# Refining a minibinder against a TraR/DksA family regulator

The starting design was an 81-residue helical minibinder, modelled against a TraR/DksA family transcriptional regulator from Gammaproteobacteria.

Target sequence: MTLYEDIKRQLQAKQMELEQRLSRLKRDAVKPTSRDWSEQAQERENDEVVDALGNETLSELIKVQRALTRIDNEEYLFCSHCGQEIAPARLKVMPYTDLCIQCAEQLSG

Starting binder: SLSERAREIIEEYLEEEEGFEEFFEENFGAEEAIEILRELGFEEEAEAVEEGYEEEELSPEDVLEYVMEMVRLYARRLARA

The predicted pose of the binder on its target:
Amino acid sequence: MTLYEDIKRQLQAKQMELEQRLSRLKRDAVKPTSRDWSEQAQERENDEVVDALGNETLSELIKVQRALTRIDNEEYLFCSHCGQEIAPARLKVMPYTDLCIQCAEQLSG
Amino acid sequence: SLSERAREIIEEYLEEEEGFEEFFEENFGAEEAIEILRELGFEEEAEAVEEGYEEEELSPEDVLEYVMEMVRLYARRLARA
Repeated sequence: MTLYEDIKRQLQAKQMELEQRLSRLKRDAVKPTSRDWSEQAQERENDEVVDALGNETLSELIKVQRALTRIDNEEYLFCSHCGQEIAPARLKVMPYTDLCIQCAEQLSG
Repeated sequence: SLSERAREIIEEYLEEEEGFEEFFEENFGAEEAIEILRELGFEEEAEAVEEGYEEEELSPEDVLEYVMEMVRLYARRLARA
């Protein structure tokens, strides 16, 4: 069980990093909105850039949270498609994956 | 210190991000990508990727994708400095 404890620690650290990054992006995006037309247009352009960065950060956070949930449910070590164990060496590099290499290659292409 | 090869890869990414993936995949195999990862200073990560690749638990494509993401991470850190 030491393997998934190390991975869990890495995922928790990553979760904190992504939450901090998202919080910073959210502060910049949700500064009080002006009712002025010109300021709304400028804020909309900034929102599009921050939304793109925020969407990428949020997508990764969702993957991290799902992986942590799978650890808590004792499902993390098993392929969600075929049920076989996912190799420790694979999880070490791809901690968000829920597929063994055979299923990953089959489903991706 | 950053190797000349690693510096050029970072500059290629920063110069034209959209074409970076095709450039990287066309110029480097999995073993070279692992060496680039070491050249960027990601020693522990390179060992893990090399182990997974040697055990056939990471495809060449998995290795390339991982290393490209680490290049992007490195470049973002430089932009903050």

The binder sat on a patch running from target Ala87 to Met94. From its fourth helix, Ala48 lay against target Lys92 and Val49 against Val93. In the following loop, Glu57 touched target Ala87 and made a backbone hydrogen bond to Arg90, while Leu58 rested on Arg90, Val93 and Met94. From the fifth helix, Asp62 formed a salt bridge with target Arg90 and touched Met94, and Tyr66 covered Val93.

All structures and outcomes here were computed rather than measured, so they may be mistaken. Each step made substitutions in the running best and was compared with it.

## 1. Binder positions 58 and 59

Under Leu58Trp and Ser59His, predicted affinity fell sharply, and the starting design was kept. The variant had no reliable placement on the target. Leu58 had fitted against target Arg90, Val93 and Met94, while Ser59 only grazed Ile101 and Glu105. Neighboring rings may have been too bulky here.

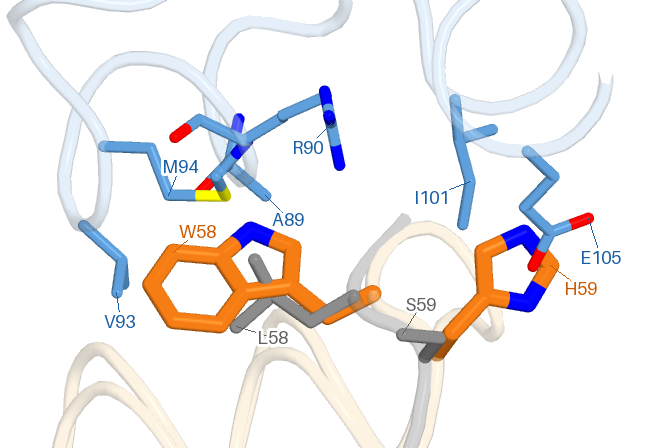
Leu58Trp and Ser59His near target Arg90, Val93, Met94 and Ile101, with old side chains gray, new ones orange and target residues blue. Here and below, any dashes link polar atoms that lie close in one sampled model; the discussion ignores those that don't recur across predictions.

## 2. Binder positions 48, 66 and 73

The computed verdict was that Ala48Phe, Tyr66Lys and Leu73Glu strengthened binding, giving a new running best. Phe48 offered target Lys92 a larger nonpolar surface. Lys66 kept the contact with target Val93 and added a hydrogen bond to its backbone. Glu73, replacing a leucine without steady contact, came near the like-charged target Glu17. The first two changes plausibly outweighed that repulsion, though neither was tested alone.

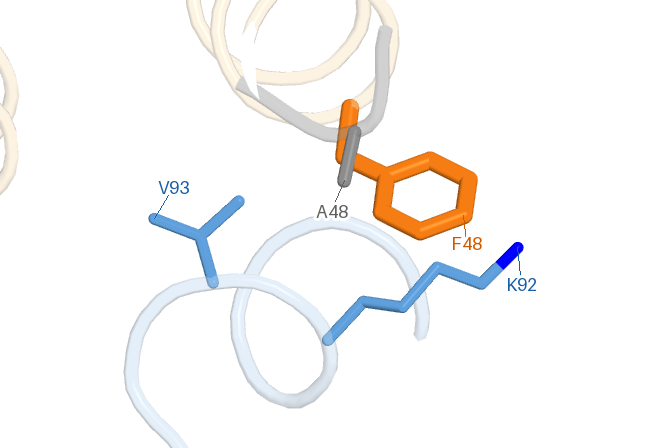
Ala48Phe beside target Lys92 and Val93.

## 3. Binder positions 53 and 62

The Tyr53Pro and Asp62Glu variant was predicted to bind far worse and was dropped. No trustworthy complex emerged. Tyr53 had made no steady target contact, but proline could have distorted its helix. Alternatively, glutamate's extra length may have misaligned the salt bridge to target Arg90.

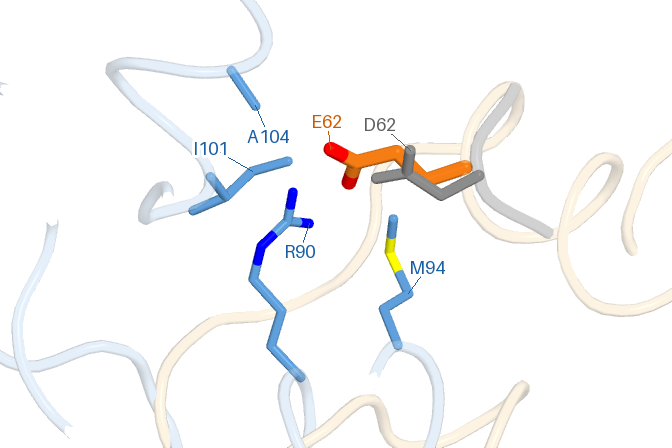
Asp62Glu near target Arg90 and Met94.

## 4. Binder positions 49, 59 and 62

Val49Ala, Ser59Tyr and Asp62Asn yielded a much looser binder in the model and were discarded. Its position was uncertain, leaving only chemical clues. Alanine offered less surface to target Val93, tyrosine added bulk near Ile101, and asparagine removed the charge that had paired with Arg90.

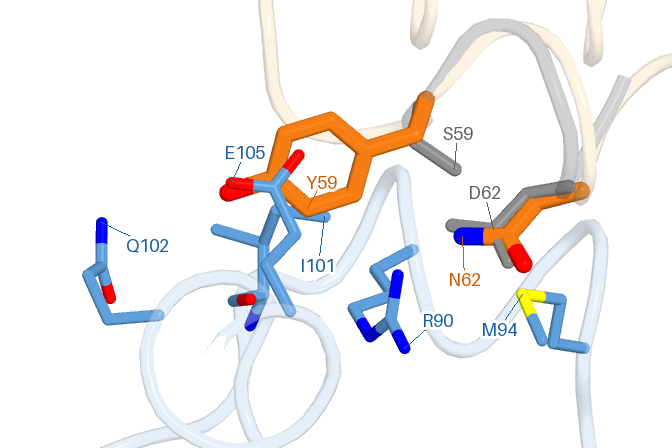
Asp62Asn and Ser59Tyr near target Arg90, Met94, Ile101 and Glu105.

## 5. Binder positions 8, 17 and 59

Under Glu8Arg, Glu17Ile and Ser59Thr, predicted affinity rose, and all three were carried forward. Position 8 stayed out of contact. Ile17 reached target Ala52 and Leu53, a nonpolar patch the glutamate had not engaged. Thr59, one methyl group larger than serine, settled against target Ile101 and Glu105.

Elsewhere, binder Tyr13 met target Glu56 and binder Glu73 gained a salt bridge with Arg21, although Leu58 lost Met94. The broader interface probably explained the gain.

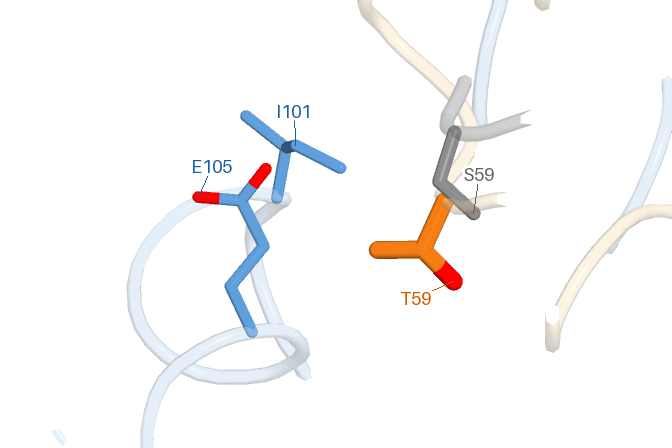
Ser59Thr beside target Ile101 and Glu105.

## 6. Binder positions 42 and 52

The expectation from the model was that Phe42Tyr and Gly52Val strengthened binding, and this variant became the running best. Position 42 had no steady contact either way. Val52 placed a nonpolar side chain against target Ala89 and Val93, where glycine had offered none, making it the likelier contributor.

Nearby contacts shifted too. Binder Phe48 gained Val93, Leu58 traded Arg90 for Met94, and Thr59 traded Ile101 for Ala104.

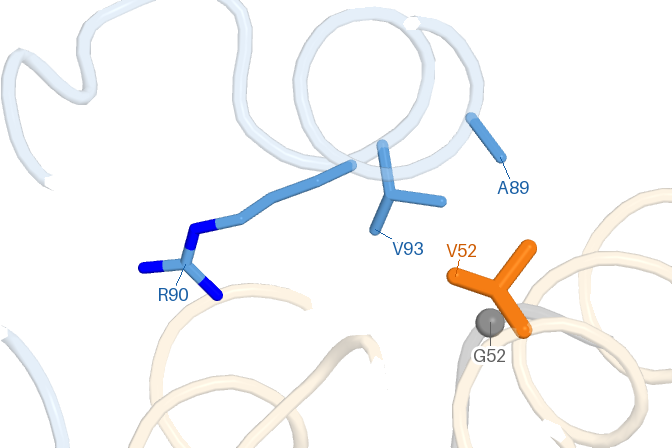
Gly52Val beside target Ala89, Arg90 and Val93.

## 7. Binder positions 48, 52 and 59

The Phe48Ala, Val52Glu and Thr59Glu variant was computed to bind far worse and was set aside. It could not be placed with confidence. Alanine removed the ring lying on target Lys92 and Val93, Glu52 brought charge to a nonpolar contact, and Glu59 risked repelling target Glu105. Any of these could have hurt.

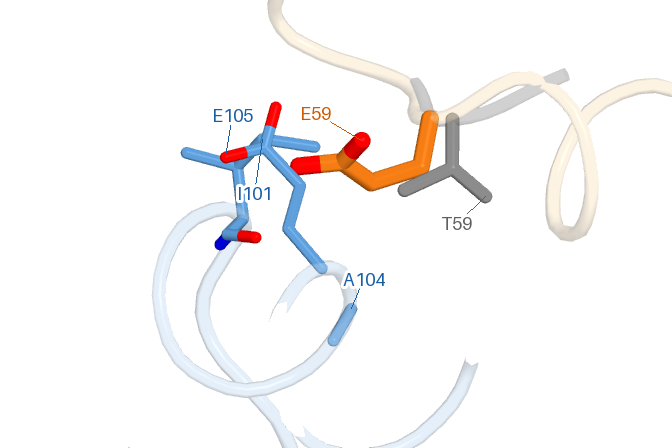
Thr59Glu near target Ile101, Ala104 and Glu105.

## 8. Binder positions 48 and 56

Phe48His and Glu56Lys yielded a binder predicted to be about equivalent to the running best, which was retained. His48 only brushed target Lys92 and Val93, where phenylalanine had packed. Binder position 56 skimmed target Ile101 with either charge. Unless the effects cancelled, close packing at position 48 was apparently not essential.

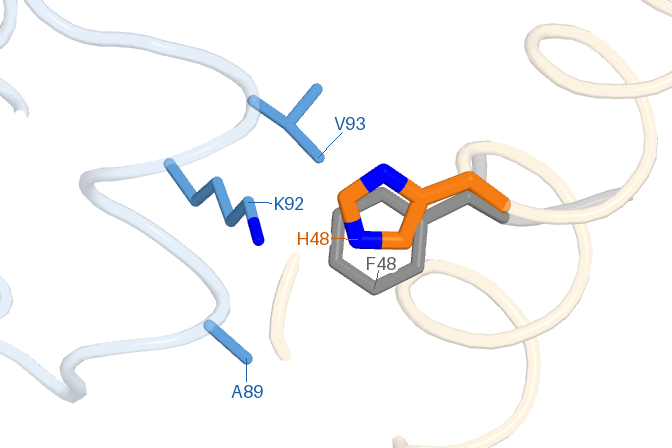
Phe48His beside target Ala89, Lys92 and Val93.

## 9. Binder positions 57, 58 and 72

Under Glu57Thr, Leu58Phe and Arg72Lys, modelled affinity dropped steeply, so none was kept. Thr57 preserved the backbone hydrogen bond to target Arg90 but lost Ala87. Lys72 kept the salt bridge to target Glu56 and also packed against it. Phe58 added Arg90 to leucine's contacts, yet binder Phe48 came off Lys92 and Val93, and Thr59 moved from Ala104 to Ile101. The larger ring may have pushed its neighbors out of place.

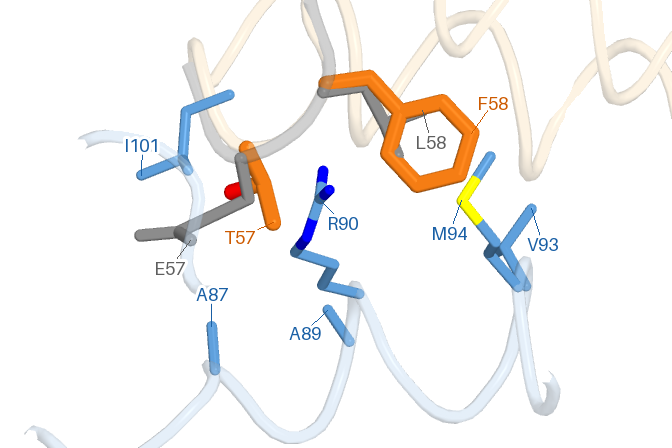
Leu58Phe and Glu57Thr near target Ala87, Arg90, Val93 and Met94.

## 10. Binder positions 13, 17 and 49

The prediction was that Tyr13Ser, Ile17Thr and Val49Ile weakened binding, and the running best stood. Ser13 lost tyrosine's hydrogen bond and packing with target Glu56. Thr17 left target Ala52 and Leu53 and merely grazed Glu56. Ile49 sat more firmly on target Val93, but seemingly could not make up for those losses.

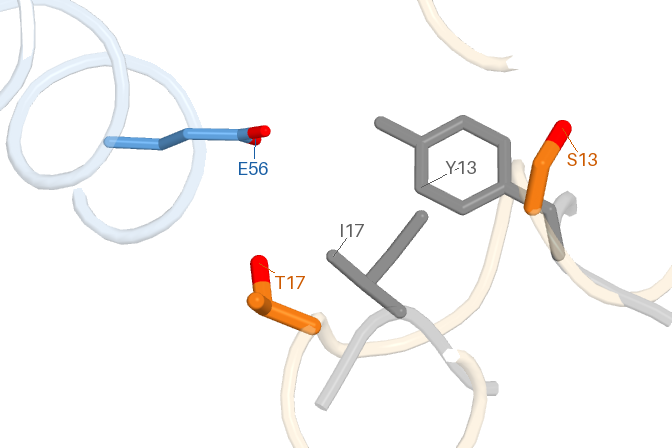
Ile17Thr and Tyr13Ser near target Glu56.

## 11. Binder positions 58, 61 and 62

The Leu58Ile, Glu61Asp and Asp62Val variant was expected to bind far worse and was not adopted. No dependable binding geometry was found. Valine could not replace the salt bridge to target Arg90, the shorter Asp61 may have missed Ser108, and isoleucine's branching may have fitted Val93 and Met94 poorly.

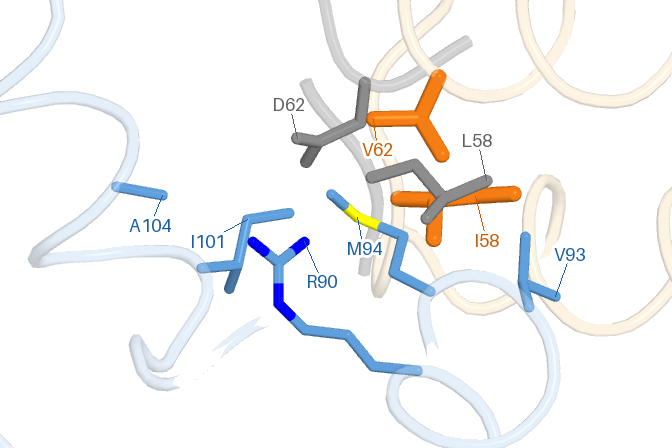
Leu58Ile and Asp62Val near target Arg90, Val93 and Met94.

## 12. Binder positions 17, 62 and 73

Ile17Ala, Asp62Gln and Glu73Tyr yielded a far looser predicted binder and were left behind. The complex was too uncertain to interpret. The substitutions had reduced the surface available to target Ala52 and Leu53 and removed the charges pairing with Arg90, Lys14 and Arg21. Relieving repulsion from target Glu17 was presumably small compensation.

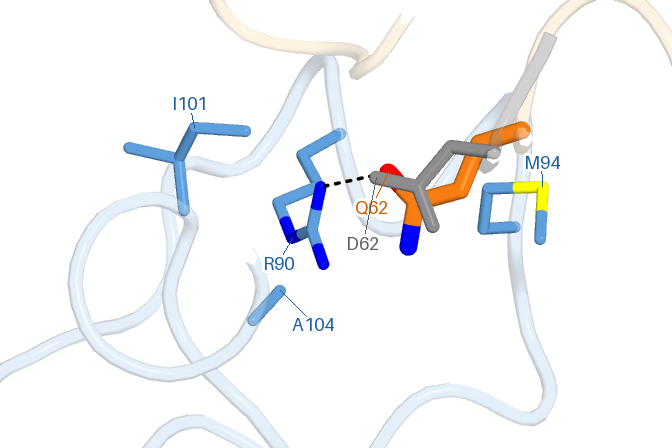
Asp62Gln near target Arg90 and Met94.

## 13. Binder positions 56, 59 and 66

Under Glu56Ile, Thr59Val and Lys66Tyr, computed affinity went down greatly, leaving the running best unchanged. The model settled on no credible arrangement. Binder Glu56 had only skimmed target Ile101. Val59 lacked threonine's hydroxyl near target Glu105, and Tyr66 gave up the amine that had probably bonded to Val93's backbone. Tyrosine had been accommodated in the starting design, so it was unlikely to be the whole explanation.

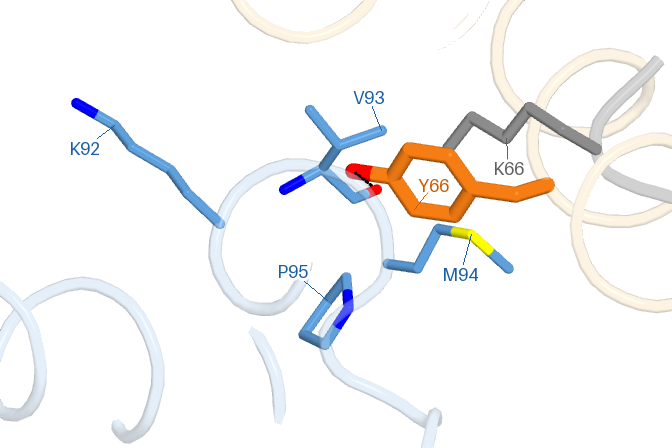
Lys66Tyr near target Lys92, Val93, Met94 and Pro95.

## 14. Binder positions 17, 61 and 62

The calculations suggested that Ile17Tyr, Glu61Asp and Asp62Ser greatly weakened binding, and they were rejected. Without a reliable structure, the cause stayed open. Tyrosine may have crowded target Ala52 and Leu53, Asp61 had less reach toward Ser108, and serine could not pair charges with Arg90.

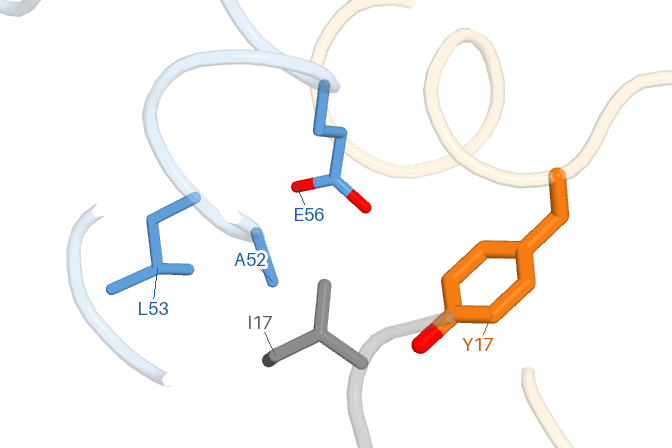
Ile17Tyr near target Ala52, Leu53 and Glu56.

## 15. Binder positions 65, 66 and 76

The Glu65Asn, Lys66Arg and Arg76Ala variant was predicted to bind worse and was not carried forward. Asn65 lost target Met94. Arg66 still lay on target Val93 but lacked lysine's hydrogen bond to its backbone. Ala76 still touched target Arg21 and no longer repelled it, but forfeited a salt bridge with Glu56. The losses appeared to outweigh that relief.

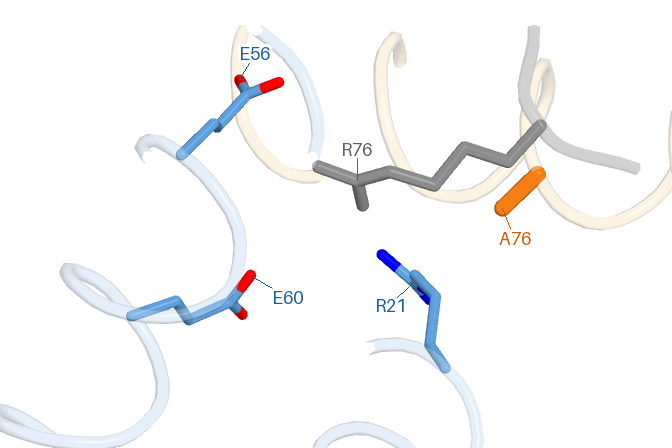
Arg76Ala near target Arg21, Glu56 and Glu60.

## 16. Binder positions 57, 61 and 62

Glu57Tyr, Glu61Gln and Asp62Gln yielded a much looser modelled binder and were not kept. Tyr57 preserved the contacts with target Ala87 and Arg90, but Gln61 lost Ser108, and binder Thr59 slipped from Ala104 to Ile101. Gln62 still touched target Met94 and hydrogen-bonded to Arg90. That neutral bond was probably a poor replacement for the salt bridge.

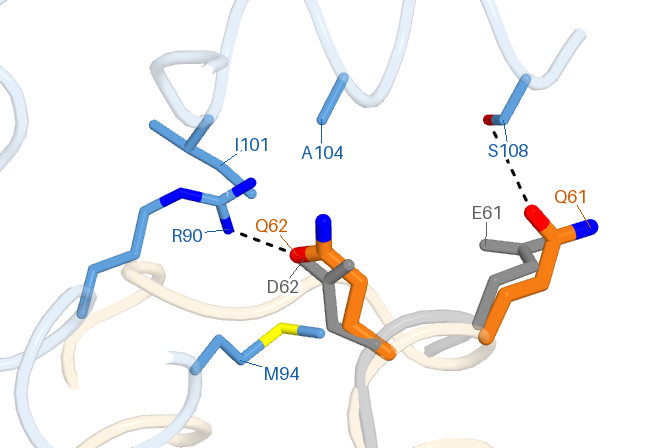
Asp62Gln and Glu61Gln near target Arg90, Met94 and Ser108.

## What this target wants from a binder

The overall best design came from step 6. It carried Glu8Arg, Glu17Ile, Phe42Tyr, Ala48Phe, Gly52Val, Ser59Thr, Tyr66Lys and Leu73Glu, and was predicted to bind far better than the start, with a confidently modelled interface.

Final binder: SLSERARRIIEEYLEEIEGFEEFFEENFGAEEAIEILRELGYEEEAEFVEEVYEEEELTPEDVLEKVMEMVREYARRLARA

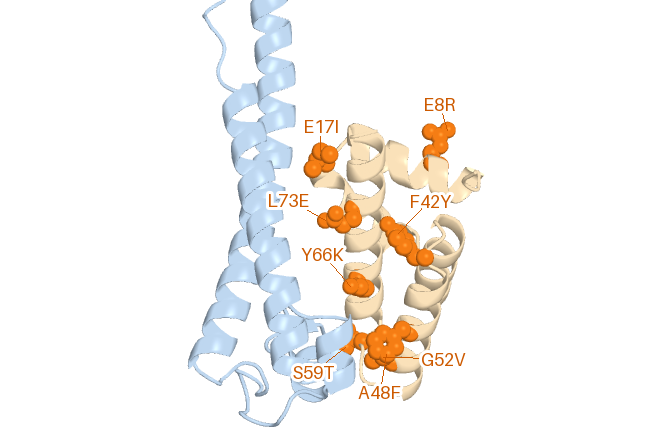
The final complex, with the target pale blue, the binder pale orange and side chains differing from the start as orange spheres.

Because substitutions came in groups, preferences at single positions remained inferences. At the core, the predictions favored binder Asp62 opposite target Arg90, since every variant replacing it fared far worse, even with glutamate. Around target Ala89, Val93 and Met94, they favored moderate nonpolar side chains, Val52 and Leu58, with Lys66 reaching Val93's backbone. Position 48 accepted phenylalanine or histidine, and the small, polar Thr59 suited target Ala104 and Glu105.

On the second patch, the predictions favored binder Ile17 against target Ala52 and Leu53, and Tyr13 against target Glu56. They also favored complementary charges: binder Arg72 and Arg76 toward target Glu56, and Glu73 toward Lys14 and Arg21.

The computed results argued against rings at binder positions 58 and 59, acids at 52 and 59, shrinking the side chains at 13 and 17, and above all giving up the aspartate at 62.